# Shaping a helical minibinder against CheW

The target is CheW from an Alphaproteobacteria bacterium, an adaptor protein that couples chemotaxis receptors to the kinase CheA. The site is a stretch of strands and loops where exposed hydrophobic side chains lie among polar ones.

Target sequence: MTTNQASDLFDKGGSENLYLTVKVGDQPFGIPVLRVHDVSMAQKVTSVPLAPPEIVGALNLRGRIVTVIDVARKLKLANATTSENKNAMFVVIEYENELYSLKVDSVGEVISPDPQSFESNPSNMEQGWREVSFGICRLEGELLVLINLERFFGGAIQVDTIS

Starting binder, 67 residues: NRLLVAGGSPEERERIKREFAESAFEQSRDATPEEERQIRKFFKREASKFFPADEFDAVFQEYEAEQ

Modelled complex:
């Protein structure tokens, strides 16, 4: 029997329901807090020649090389200006035993969304978000996108940072 | 791979190999020896998507010697 993501979060009693809220453009989204390793101001990164446009570069995080991904570019969002944002933030996450730094416009609070507020994606959601979303939760008059990291990474990111 | 698709010249390919080495060296500033090994491994792996891996080692050694 296949269990959907919202049901799994509810069944674990809340500790698996914690999300770090972040924004890209005007769109808030949640990253599972258990996957978050570090949050910092964006800083200079080293160029990675020939990398895809969404790759900002690489940085050394305490001896590990971490690829920095511009989330807006990765999702092909129409109006995002994260590359121009002087106050952008890096959120370092773990996926499949690799570390990645997500460049985002801002970082908010850790929240535990009410499972009853979970909804499927609205029909008018921008395609970039729809493709990587489990669904949404209502948060203070805004819709929080619940990101599916497997869809975000497409099952395989081929920038090999640690082996 | 983009250079191969775009038909990049031999001079352009050599310049790009040196950029990988330059990036590795820049990231290694103030690094411990173990960190330097990990940085070099990362950029060698990235360069190997486009060039033979032993070519990165040769270019990196030349670049490092010039510094």
């Amino acid at each position: 029997m296949t269990t959907n993501q919202a049901s799994d979060l509810f069944d674990k009693g809340g500790s698996e329901n914690l999300y770090l809220t972040v924004k890209v453009g005007d769109q808030p989204f949640g990253i599972p807090v258990l996957r978050v390793h570090d949050v910092s101001m964006a800083q200079k990164v080293t160029s990675v020649p020939l990398a895809p446009p969404e790759i900002v570069g690489a940085l050394n995080l305490r001896g590990r090389i971490v690829t920095v991904i511009d989330v807006a570019r990765k999702l092909k969002l129409a109006n995002a200006t994260t590359s121009e944002n002087k106050n952008a933030m890096f959120v370092v996450i773990e996926y499949e035993n690799e570390l990645y730094s997500l460049k985002v416009d801002s970082v908010g609070e850790v929240i535990s969304p009410d499972p009853q507020s979970f909804e499927s994606n609205p029909s008018n959601m921008e395609q970039g978000w729809r493709e990587v979303s489990f669904g949404i939760c209502r948060l203070e008059g805004e819709l929080l996108v619940l990101i599916n990291l497997e869809r975000f990474f497409g099952g395989a990111i081929q920038v090999d940072t640690i082996s | 791979n983009r250079l191969l698709v775009a038909g990049g010249s031999p001079e352009e390919r050599e310049r790009i190999k040196r950029e990988f080495a330059e990036s590795a060296f820049e990231q290694s500033r103030d690094a411990t020896p173990e960190e330097e090994r990990q940085i070099r491994k990362f950029f060698k792996r990235e360069a190997s998507k486009f060039f033979p891996a032993d070519e990165f080692d040769a270019v990196f050694q030349e670049y490092e010697a010039e510094q």

The binder meets CheW mainly through its second and third helices. Its Phe42 and Phe43 lie against target Val48, its Phe20 and Phe50 reach target Pro49 and Leu50, and its Ser23 and Gln27 supply hydrogen bonds. Every structure and verdict here comes from computation, with no experimental measurement behind it. Each candidate is built from the best design so far and compared with it.

## Candidate 1: I39V

I39V, in helix 3, scores above the starting design. Both isoleucine and valine rest against target Ile65, so the contacts do not explain the gain. Valine is one carbon smaller and may simply fit this hydrophobic spot more easily. The mutation is carried forward.

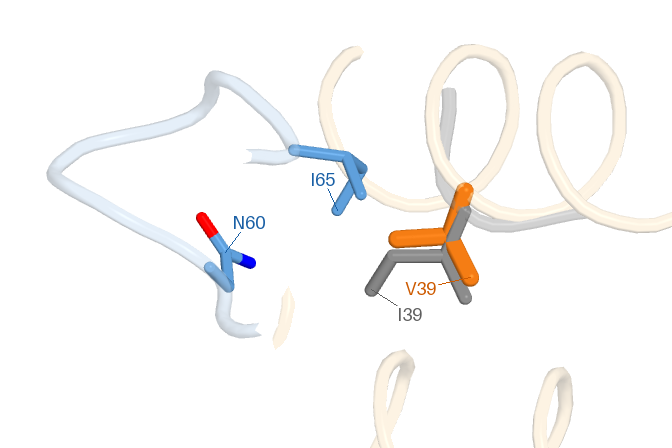
I39V beside target Asn60 and Ile65, with the old side chain in gray, the new one in orange and target residues in blue. Each close-up shows one of several predicted models, with close polar atoms joined by dashes; the discussion ignores those that don't recur across predictions.

## Candidate 2: F42W

With F42W in helix 3, the candidate scores below the best design so far. Tryptophan covers target Val48, Ala58 and Ile65 as phenylalanine does, but the neighboring binder residue Phe43 loses touch with Val48. The larger ring plausibly disturbs the packing around it, and Phe42 stays.

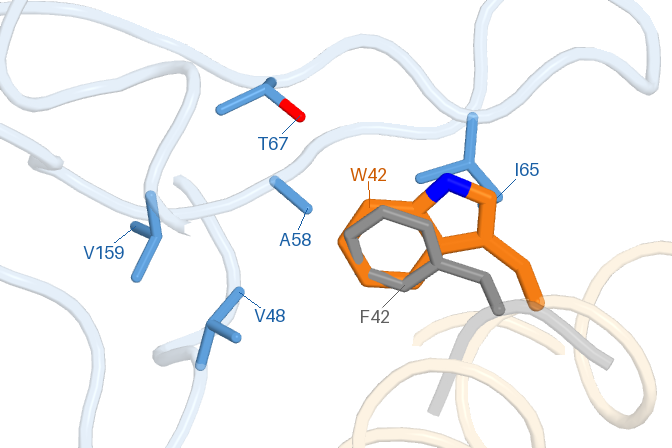
F42W with target Val48, Ala58, Ile65, Thr67 and Val159.

## Candidate 3: Q38E and A47H

Q38E and A47H, both in helix 3, together score above the best design so far. Binder residue 38 only grazes target Gly63 and Ile65 as either glutamine or glutamate, and residue 47 has no lasting contact in either form. Binder Val5 newly meets target Leu50, but the cause of the gain is unclear and neither mutation can take the credit. Both are kept.

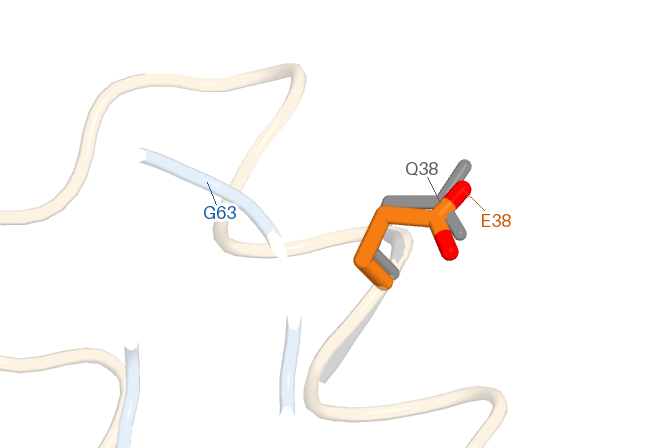
Q38E near target Gly63.

## Candidate 4: K41T

K41T, in helix 3, scores level with the best design so far. Lysine reaches target Ser163, whereas the shorter threonine stays clear of the target. Contacts from binder Val5 to target Leu50 and from binder Gln27 to target Leu59 also lapse, apparently at little cost. Lys41 remains.

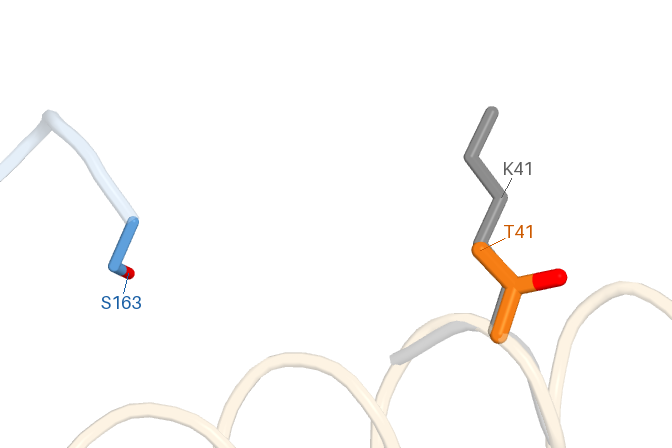
K41T near target Ser163.

## Candidate 5: F42K

The helix 3 mutation F42K scores far below the best design so far. Phenylalanine covers target Val48, Ala58 and Ile65, but with lysine the complex cannot be modelled reliably, so its contacts are unknown. A likely reason is that a flexible, charged side chain suits this hydrophobic patch poorly. The mutation is dropped.

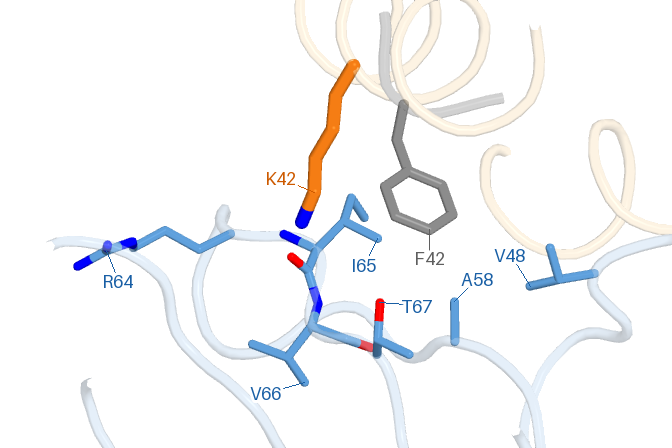
F42K laid onto the earlier design's pose, with target Val48, Ala58, Ile65 and Thr67.

## Candidate 6: Q27M

Q27M, in helix 2, scores far above the best design so far. Glutamine hydrogen-bonds to target Thr46 and the backbones of Ala58 and Asn60, and touches Leu59. Methionine gives up those bonds and nestles among Thr46, Ala58, Leu59, Asn60 and Ile65. A buried amide must shed its water, so a flexible nonpolar chain may be the better bargain here.

Nearby, binder Glu35 gains a hydrogen bond to target Asn60 and a contact with Arg62, and binder Glu38 settles against target Gly63. Binder Val5 and Val39 loosen from target Leu50 and Ile65, respectively. Met27 is carried forward.

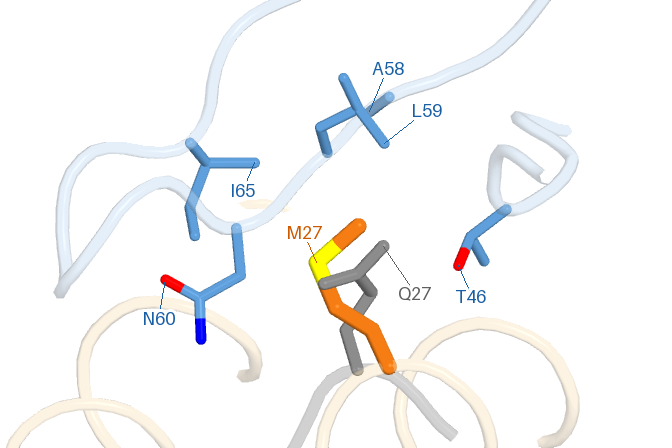
Q27M among target Thr46, Ala58, Leu59, Asn60 and Ile65.

## Candidate 7: E26R and R45Q

Combining E26R in helix 2 with R45Q in helix 3 leaves the score about unchanged. Glu26 only brushes target Lys44 and Thr46, and arginine makes no lasting contact there. Binder Arg45 forms a salt bridge with target Asp160 in the starting design, but by now neither it nor glutamine engages the target. Both positions appear peripheral, and neither mutation is kept.

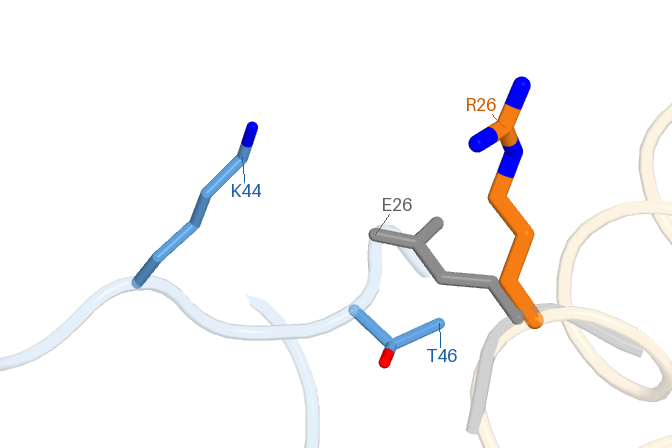
E26R near target Lys44 and Thr46.

## Candidate 8: E38A and E46D

E38A with E46D, both in helix 3, scores far below the best design so far. Glu38 rests on target Gly63 and Glu46 on target Val48, while their shorter replacements only skim the surface. Binder Phe42 also loses a contact with target Thr67, and a new salt bridge from binder Lys49 to target Asp160 does not compensate. Glutamate's length may matter for packing, although the blame cannot be divided between the mutations. Both are discarded.

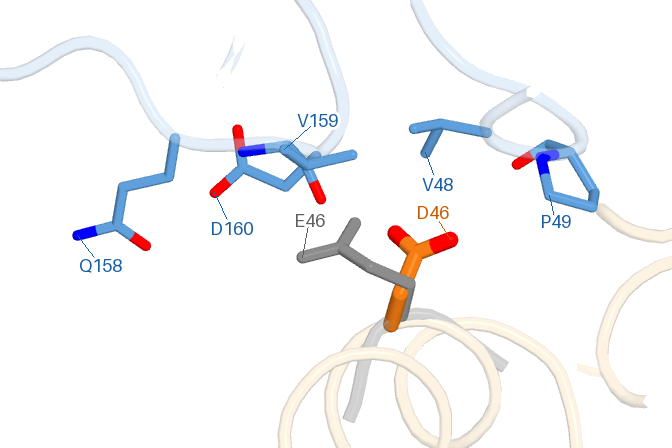
E46D with target Val48, Pro49, Val159 and Asp160.

## Candidate 9: R40V

R40V, in helix 3, scores on a par with the best design so far. Neither arginine nor valine holds a contact with CheW, which probably explains why such different side chains serve equally well. Arg40 is retained.

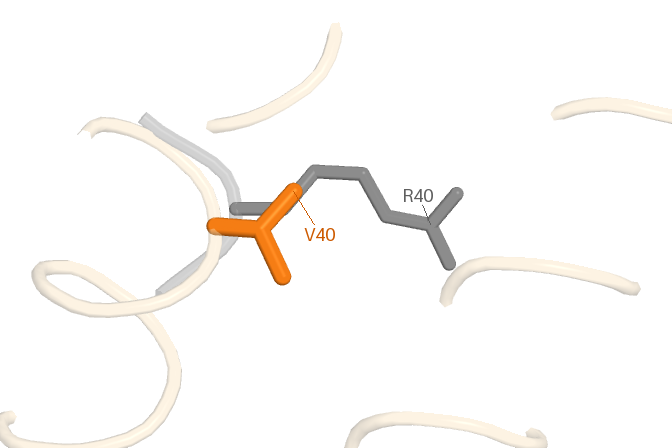
R40V, with no target residue close enough to be drawn.

## Candidate 10: R45N

Making R45N in helix 3 leaves the score about where it was. Neither side chain engages the target consistently. As in candidate 7, the positive charge seems dispensable despite the nearby target Asp160. The best design so far is unchanged.

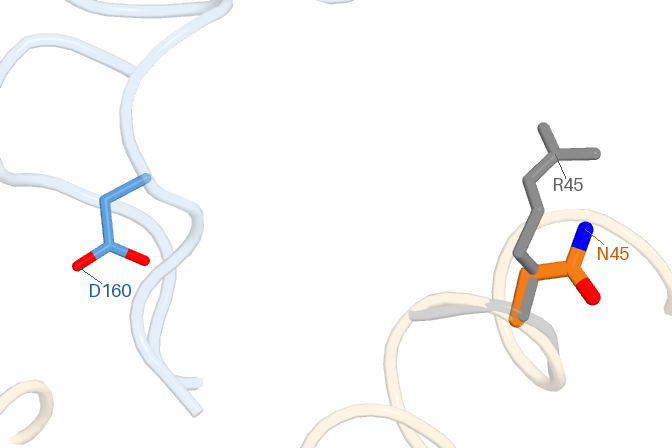
R45N near target Asp160.

## Candidate 11: V39Q

V39Q, in helix 3, scores below the best design so far. Valine now only grazes target Asn60 and Ile65, whereas glutamine presses against Ile65. In exchange, binder Met27 loses target Asn60, and binder Glu35 loses both Asn60 and Arg62. Taken with candidate 1, this suggests that a compact side chain here leaves room for its neighbors. Val39 stays.

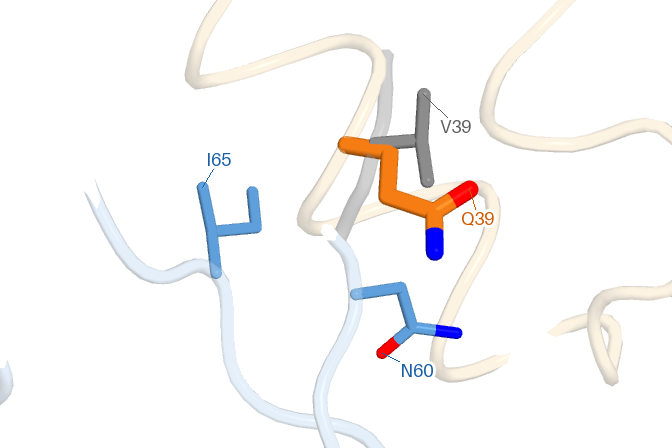
V39Q beside target Asn60 and Ile65.

## Candidate 12: E35K and F42M

The helix 3 pair E35K and F42M scores far below the best design so far. Lys35 touches target Gly63 and hydrogen-bonds to its backbone, but lacks glutamate's links to target Asn60 and the positively charged Arg62. Met42 only brushes target Ala58 and Ile65, leaving Val48 and Thr67, and binder Glu38 slips off target Gly63. Either the charge reversal or the missing ring could be responsible, and neither mutation is kept.

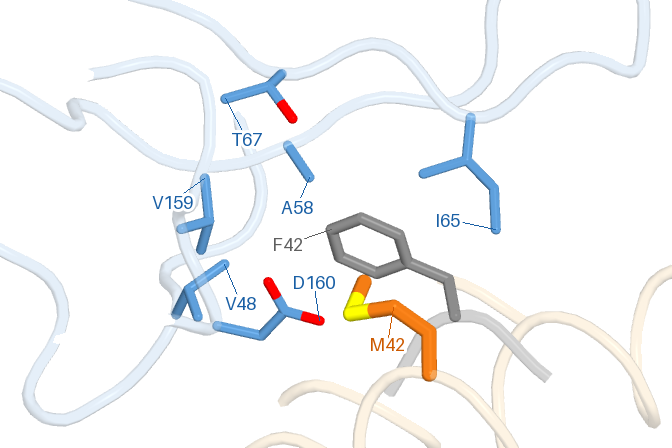
F42M with target Val48, Ala58, Ile65 and Thr67.

## Candidate 13: M27V

M27V, in helix 2, scores below the best design so far. Of methionine's partners, valine reaches only target Thr46. Binder Glu35 loses target Asn60 and Arg62, and binder Glu38 loses target Gly63. New contacts from binder Glu26 to target Thr46 and a salt bridge from binder Arg45 to target Glu98 do not make up the difference. The position appears to need reach as well as hydrophobicity, so Met27 remains.

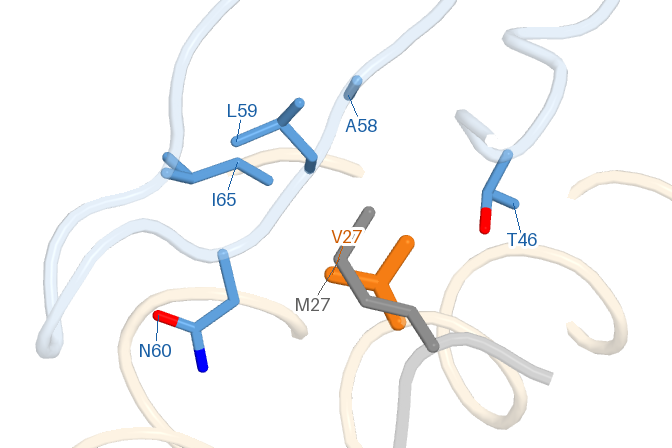
M27V with target Thr46, Ala58, Leu59, Asn60 and Ile65.

## Candidate 14: S23D

With S23D in helix 2, the score falls below that of the best design so far. Serine hydrogen-bonds to the backbone of target Ser47. Aspartate still bonds to Ser47 and touches Thr46, but the specific backbone bond is gone, and binder Glu35 and Glu38 lose their hold on target Asn60, Arg62 and Gly63. The larger, charged group may shift how the binder sits. Ser23 is kept.

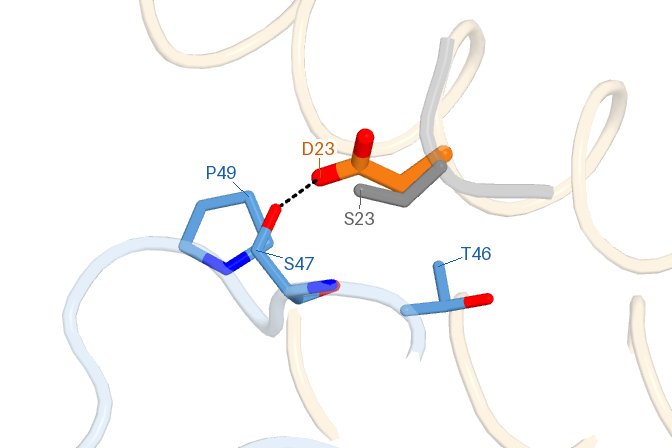
S23D beside target Thr46, Ser47 and Pro49.

## Candidate 15: V5K and E46D

V5K in helix 1, together with E46D in helix 3, scores far below the best design so far. Binder residue 5 has no lasting target contact in either form, while Asp46 loses glutamate's contact with target Val48. Binder Ser23 and Glu26 gain contacts with target Ser47 and Thr46, but binder Glu35, Glu38 and Phe42 part from target Asn60, Gly63 and Thr67, respectively. Sharing E46D with candidate 8 casts suspicion on that mutation, though it is never tested alone. Both mutations are dropped.

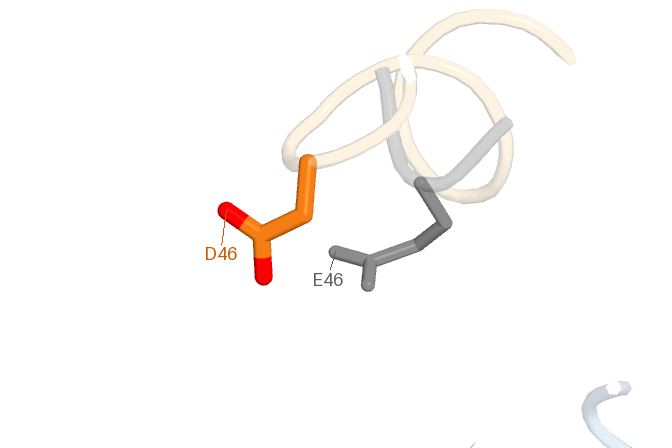
E46D, with the old binder laid onto the new pose and no target residue close enough to be drawn.

## Candidate 16: M27Q and E38K

M27Q in helix 2 and E38K in helix 3 jointly score far below the best design so far. Glutamine again hydrogen-bonds to target Thr46 and the Ala58 backbone, at the expense of methionine's broader packing. Lys38 only skims target Gly63 and Ile65. Binder Val39 regains target Ile65, but binder Glu35 loses target Asn60 and Arg62, and binder Phe42 loses target Thr67. Undoing candidate 6 could explain the drop by itself, so the effect of E38K is uncertain. Neither is adopted.

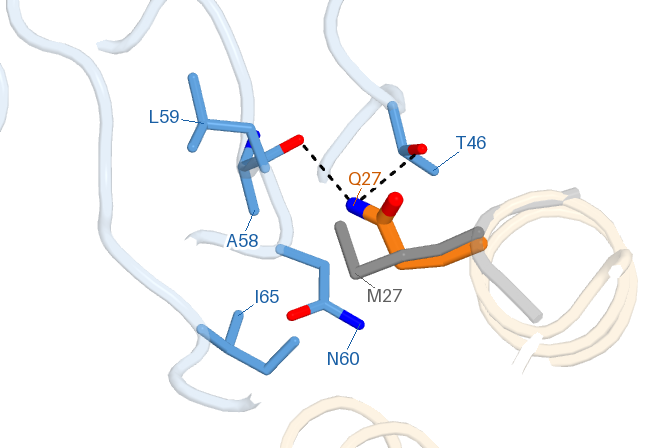
M27Q among target Thr46, Ala58, Leu59, Asn60 and Ile65.

## Candidate 17: F42L

F42L, in helix 3, scores below the best design so far. Phenylalanine spans target Val48, Ala58, Ile65 and Thr67, whereas leucine makes only glancing contact with Ala58 and Ile65. Binder Val39 regains target Ile65, but binder Glu35 and Glu38 lose target Arg62 and Gly63. Leucine is hydrophobic, yet seems too small to cover the patch, and Phe42 stays.

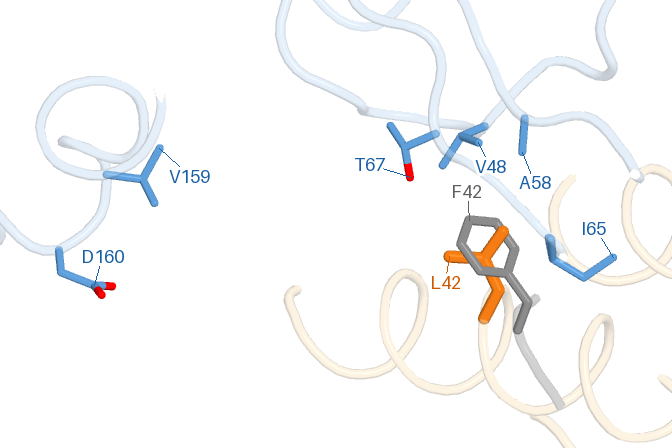
F42L with target Val48, Ala58, Ile65 and Thr67.

## The resulting design

The best design overall is candidate 6, which carries Q27M, Q38E, I39V and A47H. It scores far above the starting design, and its interface is predicted with confidence.

Final sequence: NRLLVAGGSPEERERIKREFAESAFEMSRDATPEEEREVRKFFKREHSKFFPADEFDAVFQEYEAEQ

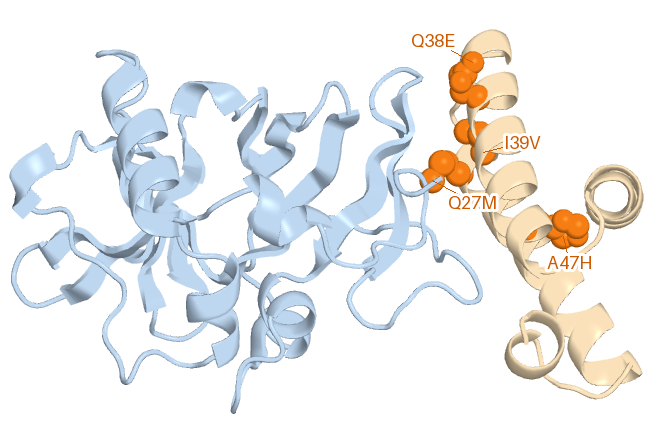
The final complex, with the target in pale blue, the binder in pale orange and side chains that differ from the start as orange spheres.

## What CheW asks of a binder

The predictions favor well-fitted hydrophobic side chains at binder positions 27 and 42. Position 27 does best with long, flexible methionine, which reaches from target Thr46 to Ile65. Position 42 does best with phenylalanine across target Val48, Ala58, Ile65 and Thr67, since larger, smaller and charged replacements all score below it. Binder Ile16, Glu19, Phe20, Phe43 and Phe50 complete the modelled cover of the target loop from Thr46 to Leu50, though none is varied here.

Around this core, the predictions favor a compact valine at binder position 39 and a serine at 23 that bonds to the target Ser47 backbone. Glutamates at binder positions 35, 38 and 46 are worth keeping, with the caution that they are only changed in pairs of mutations. Binder positions 26, 40, 41 and 45 tolerate the replacements tried. The changes to avoid are those that shorten the central side chains, put polar groups in their place or crowd their neighbors, and an extra salt bridge at the rim does not repay such losses in these models.